Student: The target is a DUF402 domain-containing protein.

Target sequence: MTDAAAAQPSPHRPDRPEVGTALQFRWRKWDGGPHWVNDEVYLGSDRWGDWLGQRAGWRNVRPGRAFPAEHDSVTLLPPTGDFAYTYNAAPHPTRVYIDVAWDVRWDDGVPTGIDMDLDVVRREPAEPYVDREGVLRSPGDVYIEDRDEWDEHRVAYGYPLDLVDRLEAVAVDLEQRVRAAEPPFDDATAAHWLARLAALPPIAPPEPVTFPAPDGAEGHEDSTATDPADPADASALGAPGPAA

Starting binder: NKRKEKRIRRMKNVIEKLEKELEELKEDKSGGNNSEETKKAIKELEVILKAVKKQREEEVEKLKREEEEEQ

Tutor: All the structures and outcomes we discuss come from computation, and none from experimental measurement.

Student: What happens when the starting binder takes Lys4Met, Arg7Phe, Glu23Gln and Glu68Ala?

Tutor: That is a predicted gain, and the candidate becomes the reference. In the binder's first helix, Arg7 only grazes target Arg132 and Ala232, whereas Phe7 packs against target Val130, Asp131 and Arg132. Met4 brushes target Ala229, and positions 23 and 68 make no lasting contact. A flat, hydrophobic ring covering this patch is a plausible explanation, though the edits come together and the pose shifts.

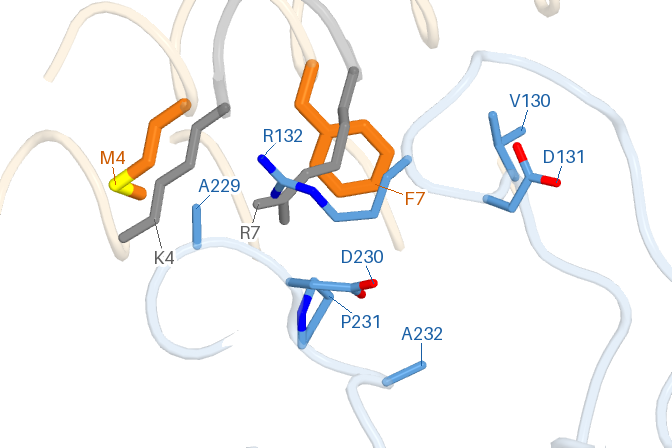
Arg7Phe and Lys4Met near target Val130, Asp131, Arg132 and Ala229, with old side chains gray, new ones orange and target residues blue. The close-ups each come from a single predicted structure, whose polar contacts are dashed; the discussion ignores those that don't recur across predictions.

Student: What about Arg3Lys, Ile8Val, Asn13Arg and Glu57Ala?

Tutor: This candidate ranks worse than the reference. Binder Arg3, in the first helix, forms a salt bridge with target Glu149 and rests on target Thr224. Lys3 keeps the charge but, in an altered pose, only skims target Arg132. The other edited positions stay off the target, so the lost bridge may contribute.

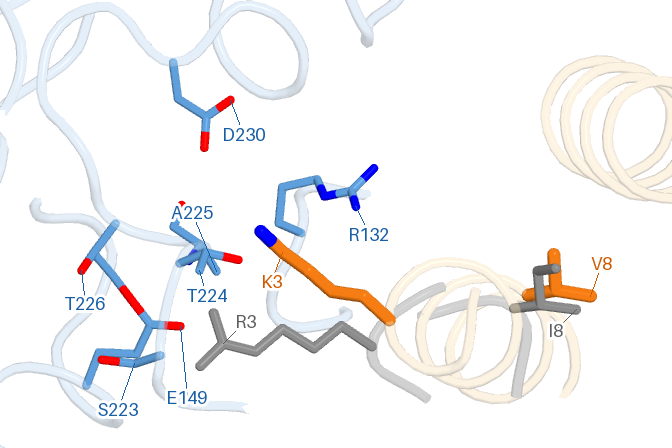
Arg3Lys and Ile8Val, with target Arg132, Glu149 and Thr224.

Student: And Arg3Gln, Val52Asn and Glu59Phe?

Tutor: A large predicted loss, with no reliable placement on the target. Neutral glutamine cannot form Arg3's salt bridge, and asparagine puts a polar amide where Val52, in the binder's second helix, meets hydrophobic target Val130. Either could matter, while the replaced Glu59 has no regular contact to lose.

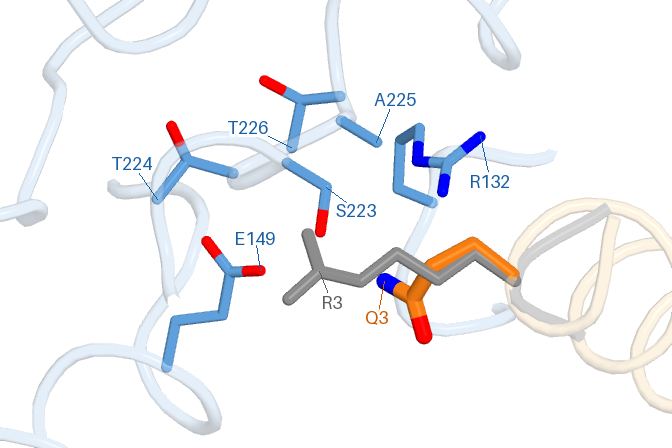
Arg3Gln laid onto the reference pose, near target Glu149 and Thr224.

Student: How do Lys6Glu, Arg10Glu and Val52Ile fare?

Tutor: The candidate is expected to be a much weaker binder. Its first helix loses Arg10, which hydrogen-bonds to the backbone of target Arg132 and lies against target Glu133 and Gly134. Glu10 hardly reaches that loop, and Glu6 drops Lys6's faint contact with target Asp148. Negative charges probably suit this acidic area poorly. Ile52 reaches target Tyr129 and Leu136 as well as Val130, but that does not rescue the combination.

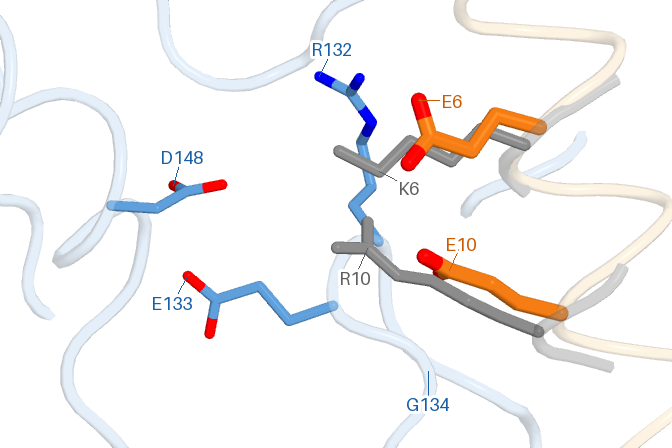
Arg10Glu and Lys6Glu, with target Arg132, Glu133, Gly134 and Asp148.

Student: Suppose we make Val14Arg, Ala51Leu, Gln55Leu and Glu66Lys.

Tutor: It ranks far worse, and its position on the target is uncertain. Binder Val14 packs on target Val130, an awkward place for a long, charged arginine. In the second helix, leucine may crowd the spot where Ala51 meets target Glu127. Gln55 packs on target Tyr129 and Val130 and hydrogen-bonds to the latter's backbone, a bond leucine's side chain cannot make. Binder Glu66 only grazes target Pro228.

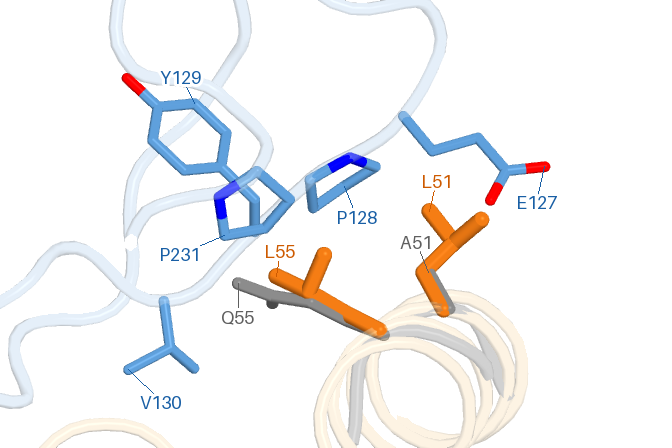
Gln55Leu and Ala51Leu laid onto the reference pose, beside target Glu127, Tyr129 and Val130.

Student: What comes of Arg10Gln, Gln55Leu and Glu59Ile?

Tutor: A much poorer predicted binder, with no dependable pose. Both Arg10 and Gln55, the binder residues that hydrogen-bond to the target's backbone, are replaced, along with the uninvolved Glu59. Such bonds depend on distance and direction, so changing both may leave the helices without a fixed alignment.

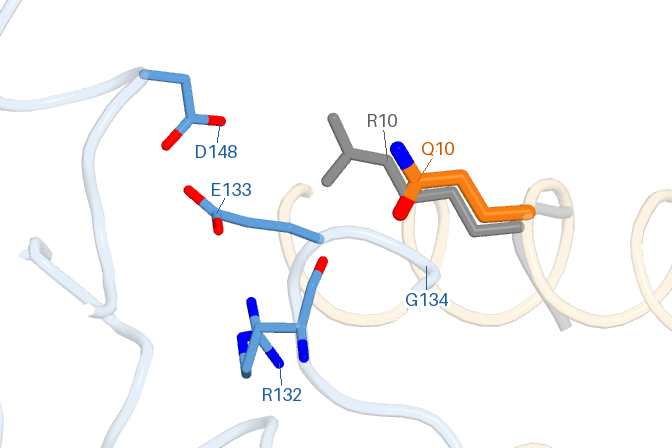
Arg10Gln laid onto the reference pose, near target Arg132, Glu133 and Gly134.

Student: How about Arg3Lys, Phe7Val, Leu18Phe and Ala51Met?

Tutor: The predicted loss is large, and no convincing complex emerges. Valine is probably too short to cover target Val130 through Arg132 as binder Phe7 does, and methionine may be too bulky for Ala51's place. The candidate also alters Arg3's bridging side chain and enlarges Leu18, which just reaches target Leu136, so the cause stays open.

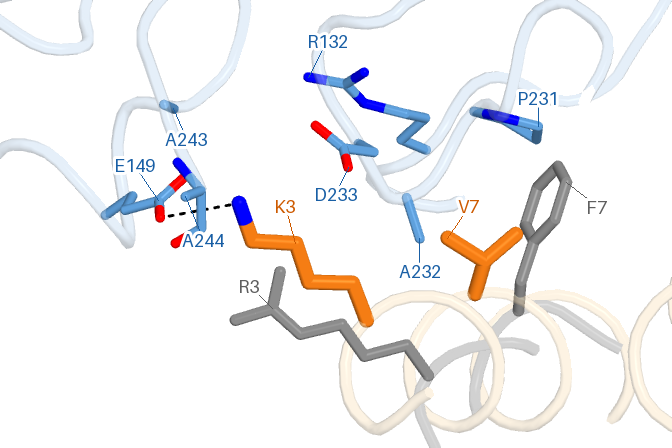
Arg3Lys and Phe7Val, with target Arg132, Glu149 and Pro231.

Student: Where do Arg3Gln, Met4Phe, Ile48Tyr and Lys62Tyr leave us?

Tutor: With a candidate that ranks worse. Binder Gln3 and Phe4 lose touch with the target, and the bridge to target Glu149 goes. In the second helix, Tyr48 packs on target Pro128 and Leu136 as Ile48 does. As the pose moves, binder Tyr62 picks up target Pro242 and Ala51 picks up target Pro128. This added packing apparently fails to offset what is given up.

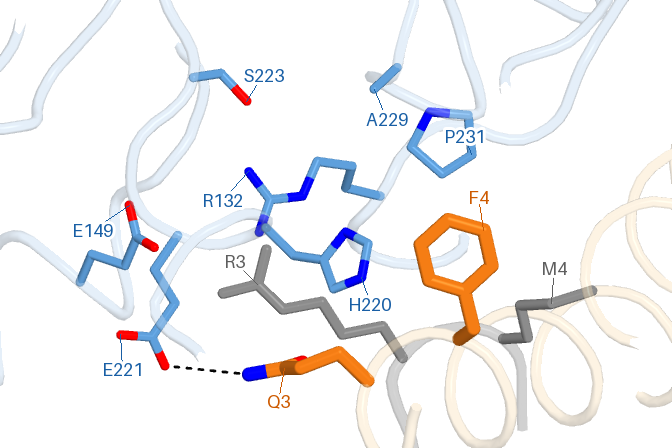
Arg3Gln and Met4Phe, with target Arg132, Glu149 and Ala229.

Student: What do Asn1Leu, Arg3Lys, Phe7Tyr and Asn13Arg do?

Tutor: The ranking is essentially unchanged, so the reference stays. In this shifted pose binder Lys3 does bridge to target Glu149, so lysine can fill that role. Tyr7 keeps the ring's packing and adds a hydrogen bond to the backbone of target Val130, while positions 1 and 13 remain uninvolved. It seems either aromatic ring can serve at position 7.

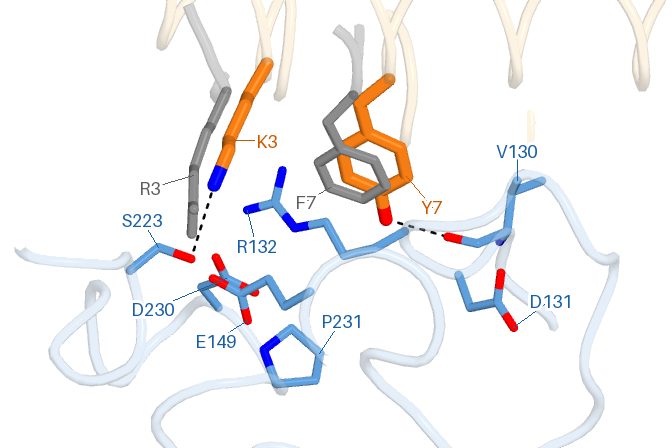
Arg3Lys and Phe7Tyr, with target Val130, Asp131, Arg132 and Glu149.

Student: And if the edits are Met4Tyr, Lys6Phe, Ala51Gly and Lys62Gln?

Tutor: Then we expect a far weaker binder, in a changed pose. Without alanine's methyl group, Gly51 only brushes target Glu127 and Pro128, and glycine also tends to loosen helices. Binder Phe6 loses the light touch on target Asp148, Tyr4 skims target Arg132 and Ala229, and position 62 stays clear. Glycine is a reasonable suspect, though these modest contact changes hardly explain so large a drop.

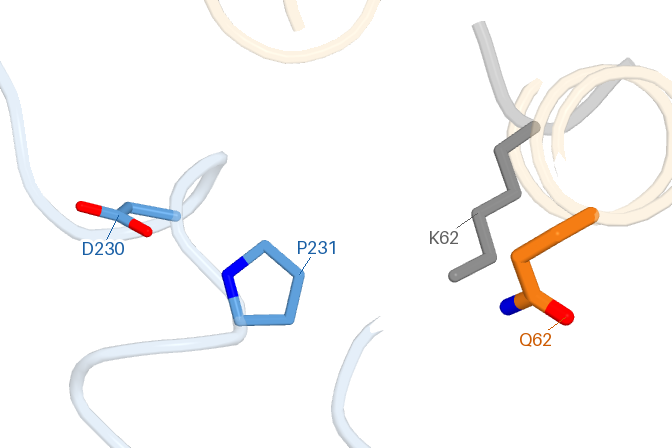
Lys62Gln, with target Asp230 and Pro231.

Student: What is the outcome for Met4Glu, Arg10His, Ala51Asn and Glu59Phe?

Tutor: It ranks far below the reference. Binder His10 still lies against target Glu133 and Gly134 but lacks the bond to target Arg132's backbone. Glu4 makes no contact, and Phe7 slips off target Asp131. There are additions: Asn51 hydrogen-bonds to target Glu127, Phe59 meets target Pro231, and Lys62 meets target Leu237. They seem a poor exchange for the first helix's hold on the loop.

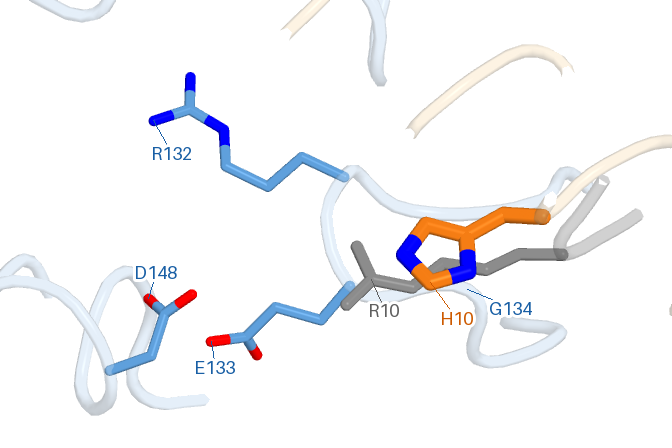
Arg10His, with target Arg132, Glu133 and Gly134.

Student: How does the binder do with Met4Leu, Lys6Gln, Arg10His and Val14Ile?

Tutor: That brings a large predicted loss. Binder His10 now bonds to the backbone of target Gly134 instead of Arg132, and no longer packs on target Glu133. In the new pose Phe7 also leaves target Arg132. Ile14 still meets target Val130, while Leu4 and Gln6 lose faint contacts. Histidine, shorter and mostly neutral, appears unable to span the loop as arginine does.

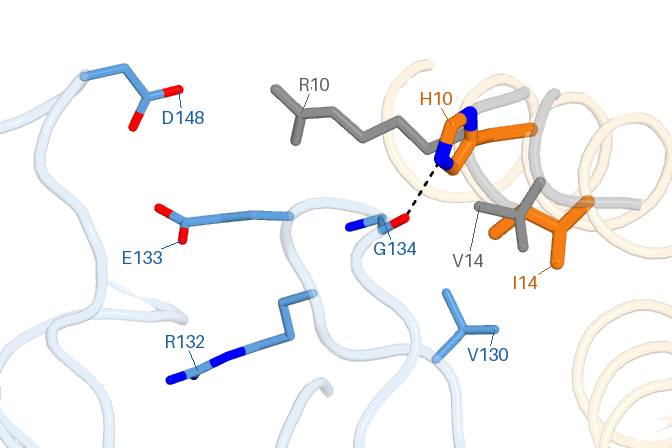
Arg10His and Val14Ile, with target Val130, Arg132, Glu133 and Gly134.

Student: What about Leu18Thr, Ile48Ala and Ala51Thr?

Tutor: This is a far poorer predicted binder, without a trustworthy pose. Shrinking binder Ile48 and Leu18 strips hydrophobic bulk from around target Pro128 and Leu136, and might also weaken packing between the binder's helices. Threonine adds a branched side chain where Ala51 sits against target Glu127. Their separate effects cannot be told apart.

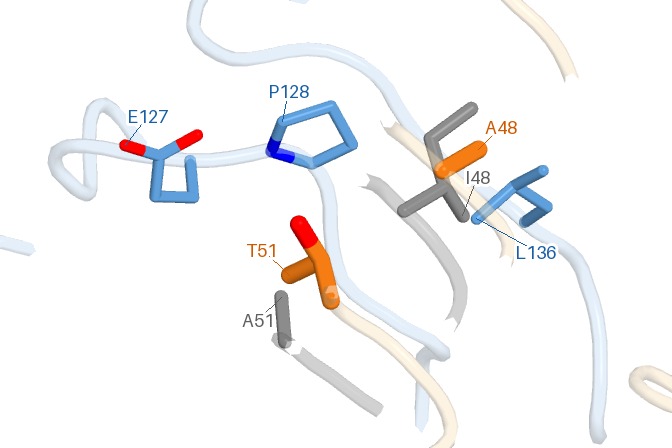
Ile48Ala and Ala51Thr, with target Glu127, Pro128 and Leu136.

Student: What do the predictions say of Arg10Ser, Leu18Phe and Lys62Ala?

Tutor: They point to a weaker binder. Little Ser10 only grazes target Val130 and Gly134, losing Arg10's backbone bond. Binder Phe18 packs more fully on target Leu136 than Leu18 does, the shift brings Ala51 onto target Pro128, and position 62 stays uninvolved. That packing may be why the loss is milder than with the other replacements of Arg10.

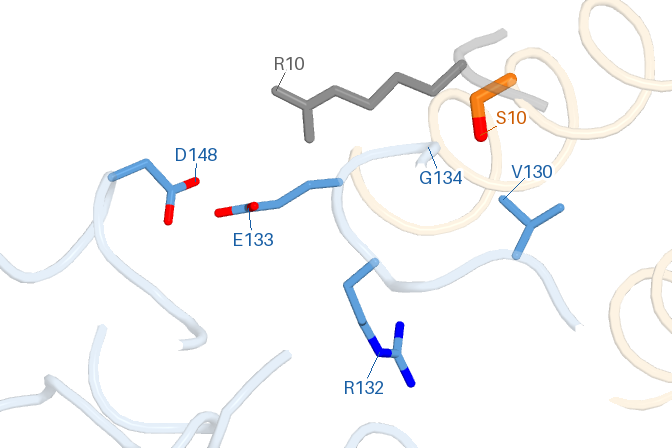
Arg10Ser, with target Val130, Arg132, Glu133 and Gly134.

Student: And Met11Ile, Lys54Arg and Glu66Val?

Tutor: This candidate ranks better, and its edits carry forward into a new reference. In the first helix, Ile11 packs on target Val130 just as Met11 does. In the second, Arg54 brushes target Glu127 like the lysine it replaces, and Val66 gives up a faint contact with target Pro228. The pose adjusts, and the less flexible isoleucine may fit more snugly, but the contacts do not account for the predicted gain.

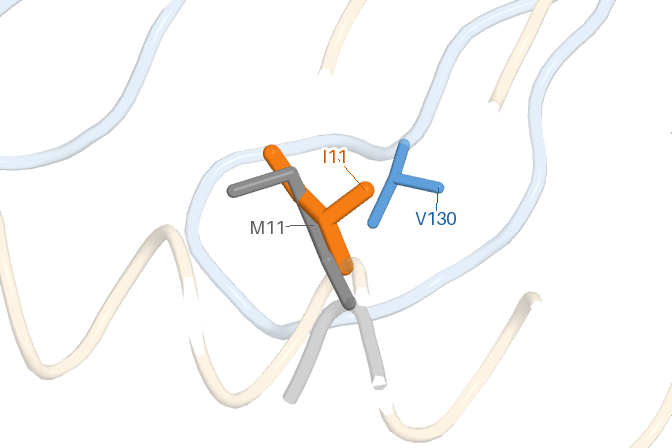
Met11Ile beside target Val130.

Student: What happens with Phe7Leu, Ile11Phe, Val52Leu and Gln55Leu?

Tutor: It ranks much worse, and the binder finds no clear resting place. In the reference, all these binder positions pack on target Val130. The edits remove the ring at 7, add bulk at 11 and 52, and take away Gln55's hydrogen-bonding amide. All the replacements are hydrophobic, which suggests that this site also needs the proper shape and a polar partner for its backbone.

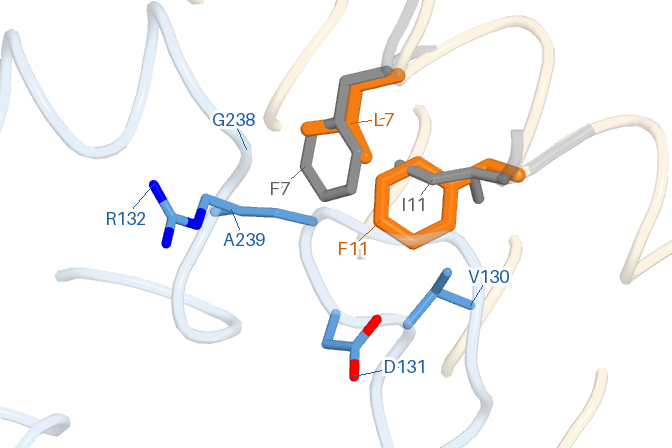
Phe7Leu and Ile11Phe laid onto the reference pose, near target Val130, Asp131 and Arg132.

Student: Which design comes out best overall?

Tutor: The one combining Lys4Met, Arg7Phe, Glu23Gln and Glu68Ala with Met11Ile, Lys54Arg and Glu66Val. It is expected to be a much stronger binder than the start, and its interface is predicted with confidence.

Final binder: NKRMEKFIRRIKNVIEKLEKELQELKEDKSGGNNSEETKKAIKELEVILKAVKRQREEEVEKLKRVEAEEQ

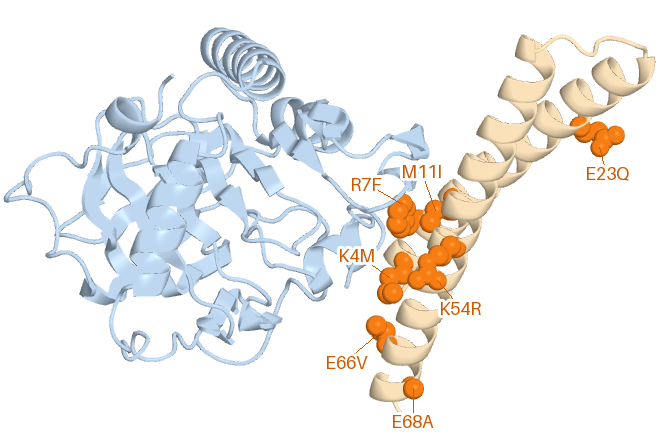
The whole final complex, with the target pale blue, the binder pale orange and side chains that differ from the start as orange spheres.

Student: So what does this target want from a binder?

Tutor: The predictions favor two helices gripping the target's stretch from Glu127 to Leu136, centred on Val130. Around that valine they favor an aromatic ring at binder position 7, compact hydrophobic side chains in Ile11, Val14 and Val52, and Gln55 bonding to its backbone. Binder Arg10 holds the adjoining loop, Ile48 covers target Pro128 and Leu136, and small Ala51 sits against target Glu127. A positive charge at binder position 3 can reach an acidic partner, target Asp222 in the final design.

They disfavor replacing Arg10, putting leucine at 55, changing the size of Ala51, making Val52 larger or polar, and losing the ring at 7. Each edit comes with others, so these are patterns across candidates, but extra contacts elsewhere never make up for disturbing that central grip.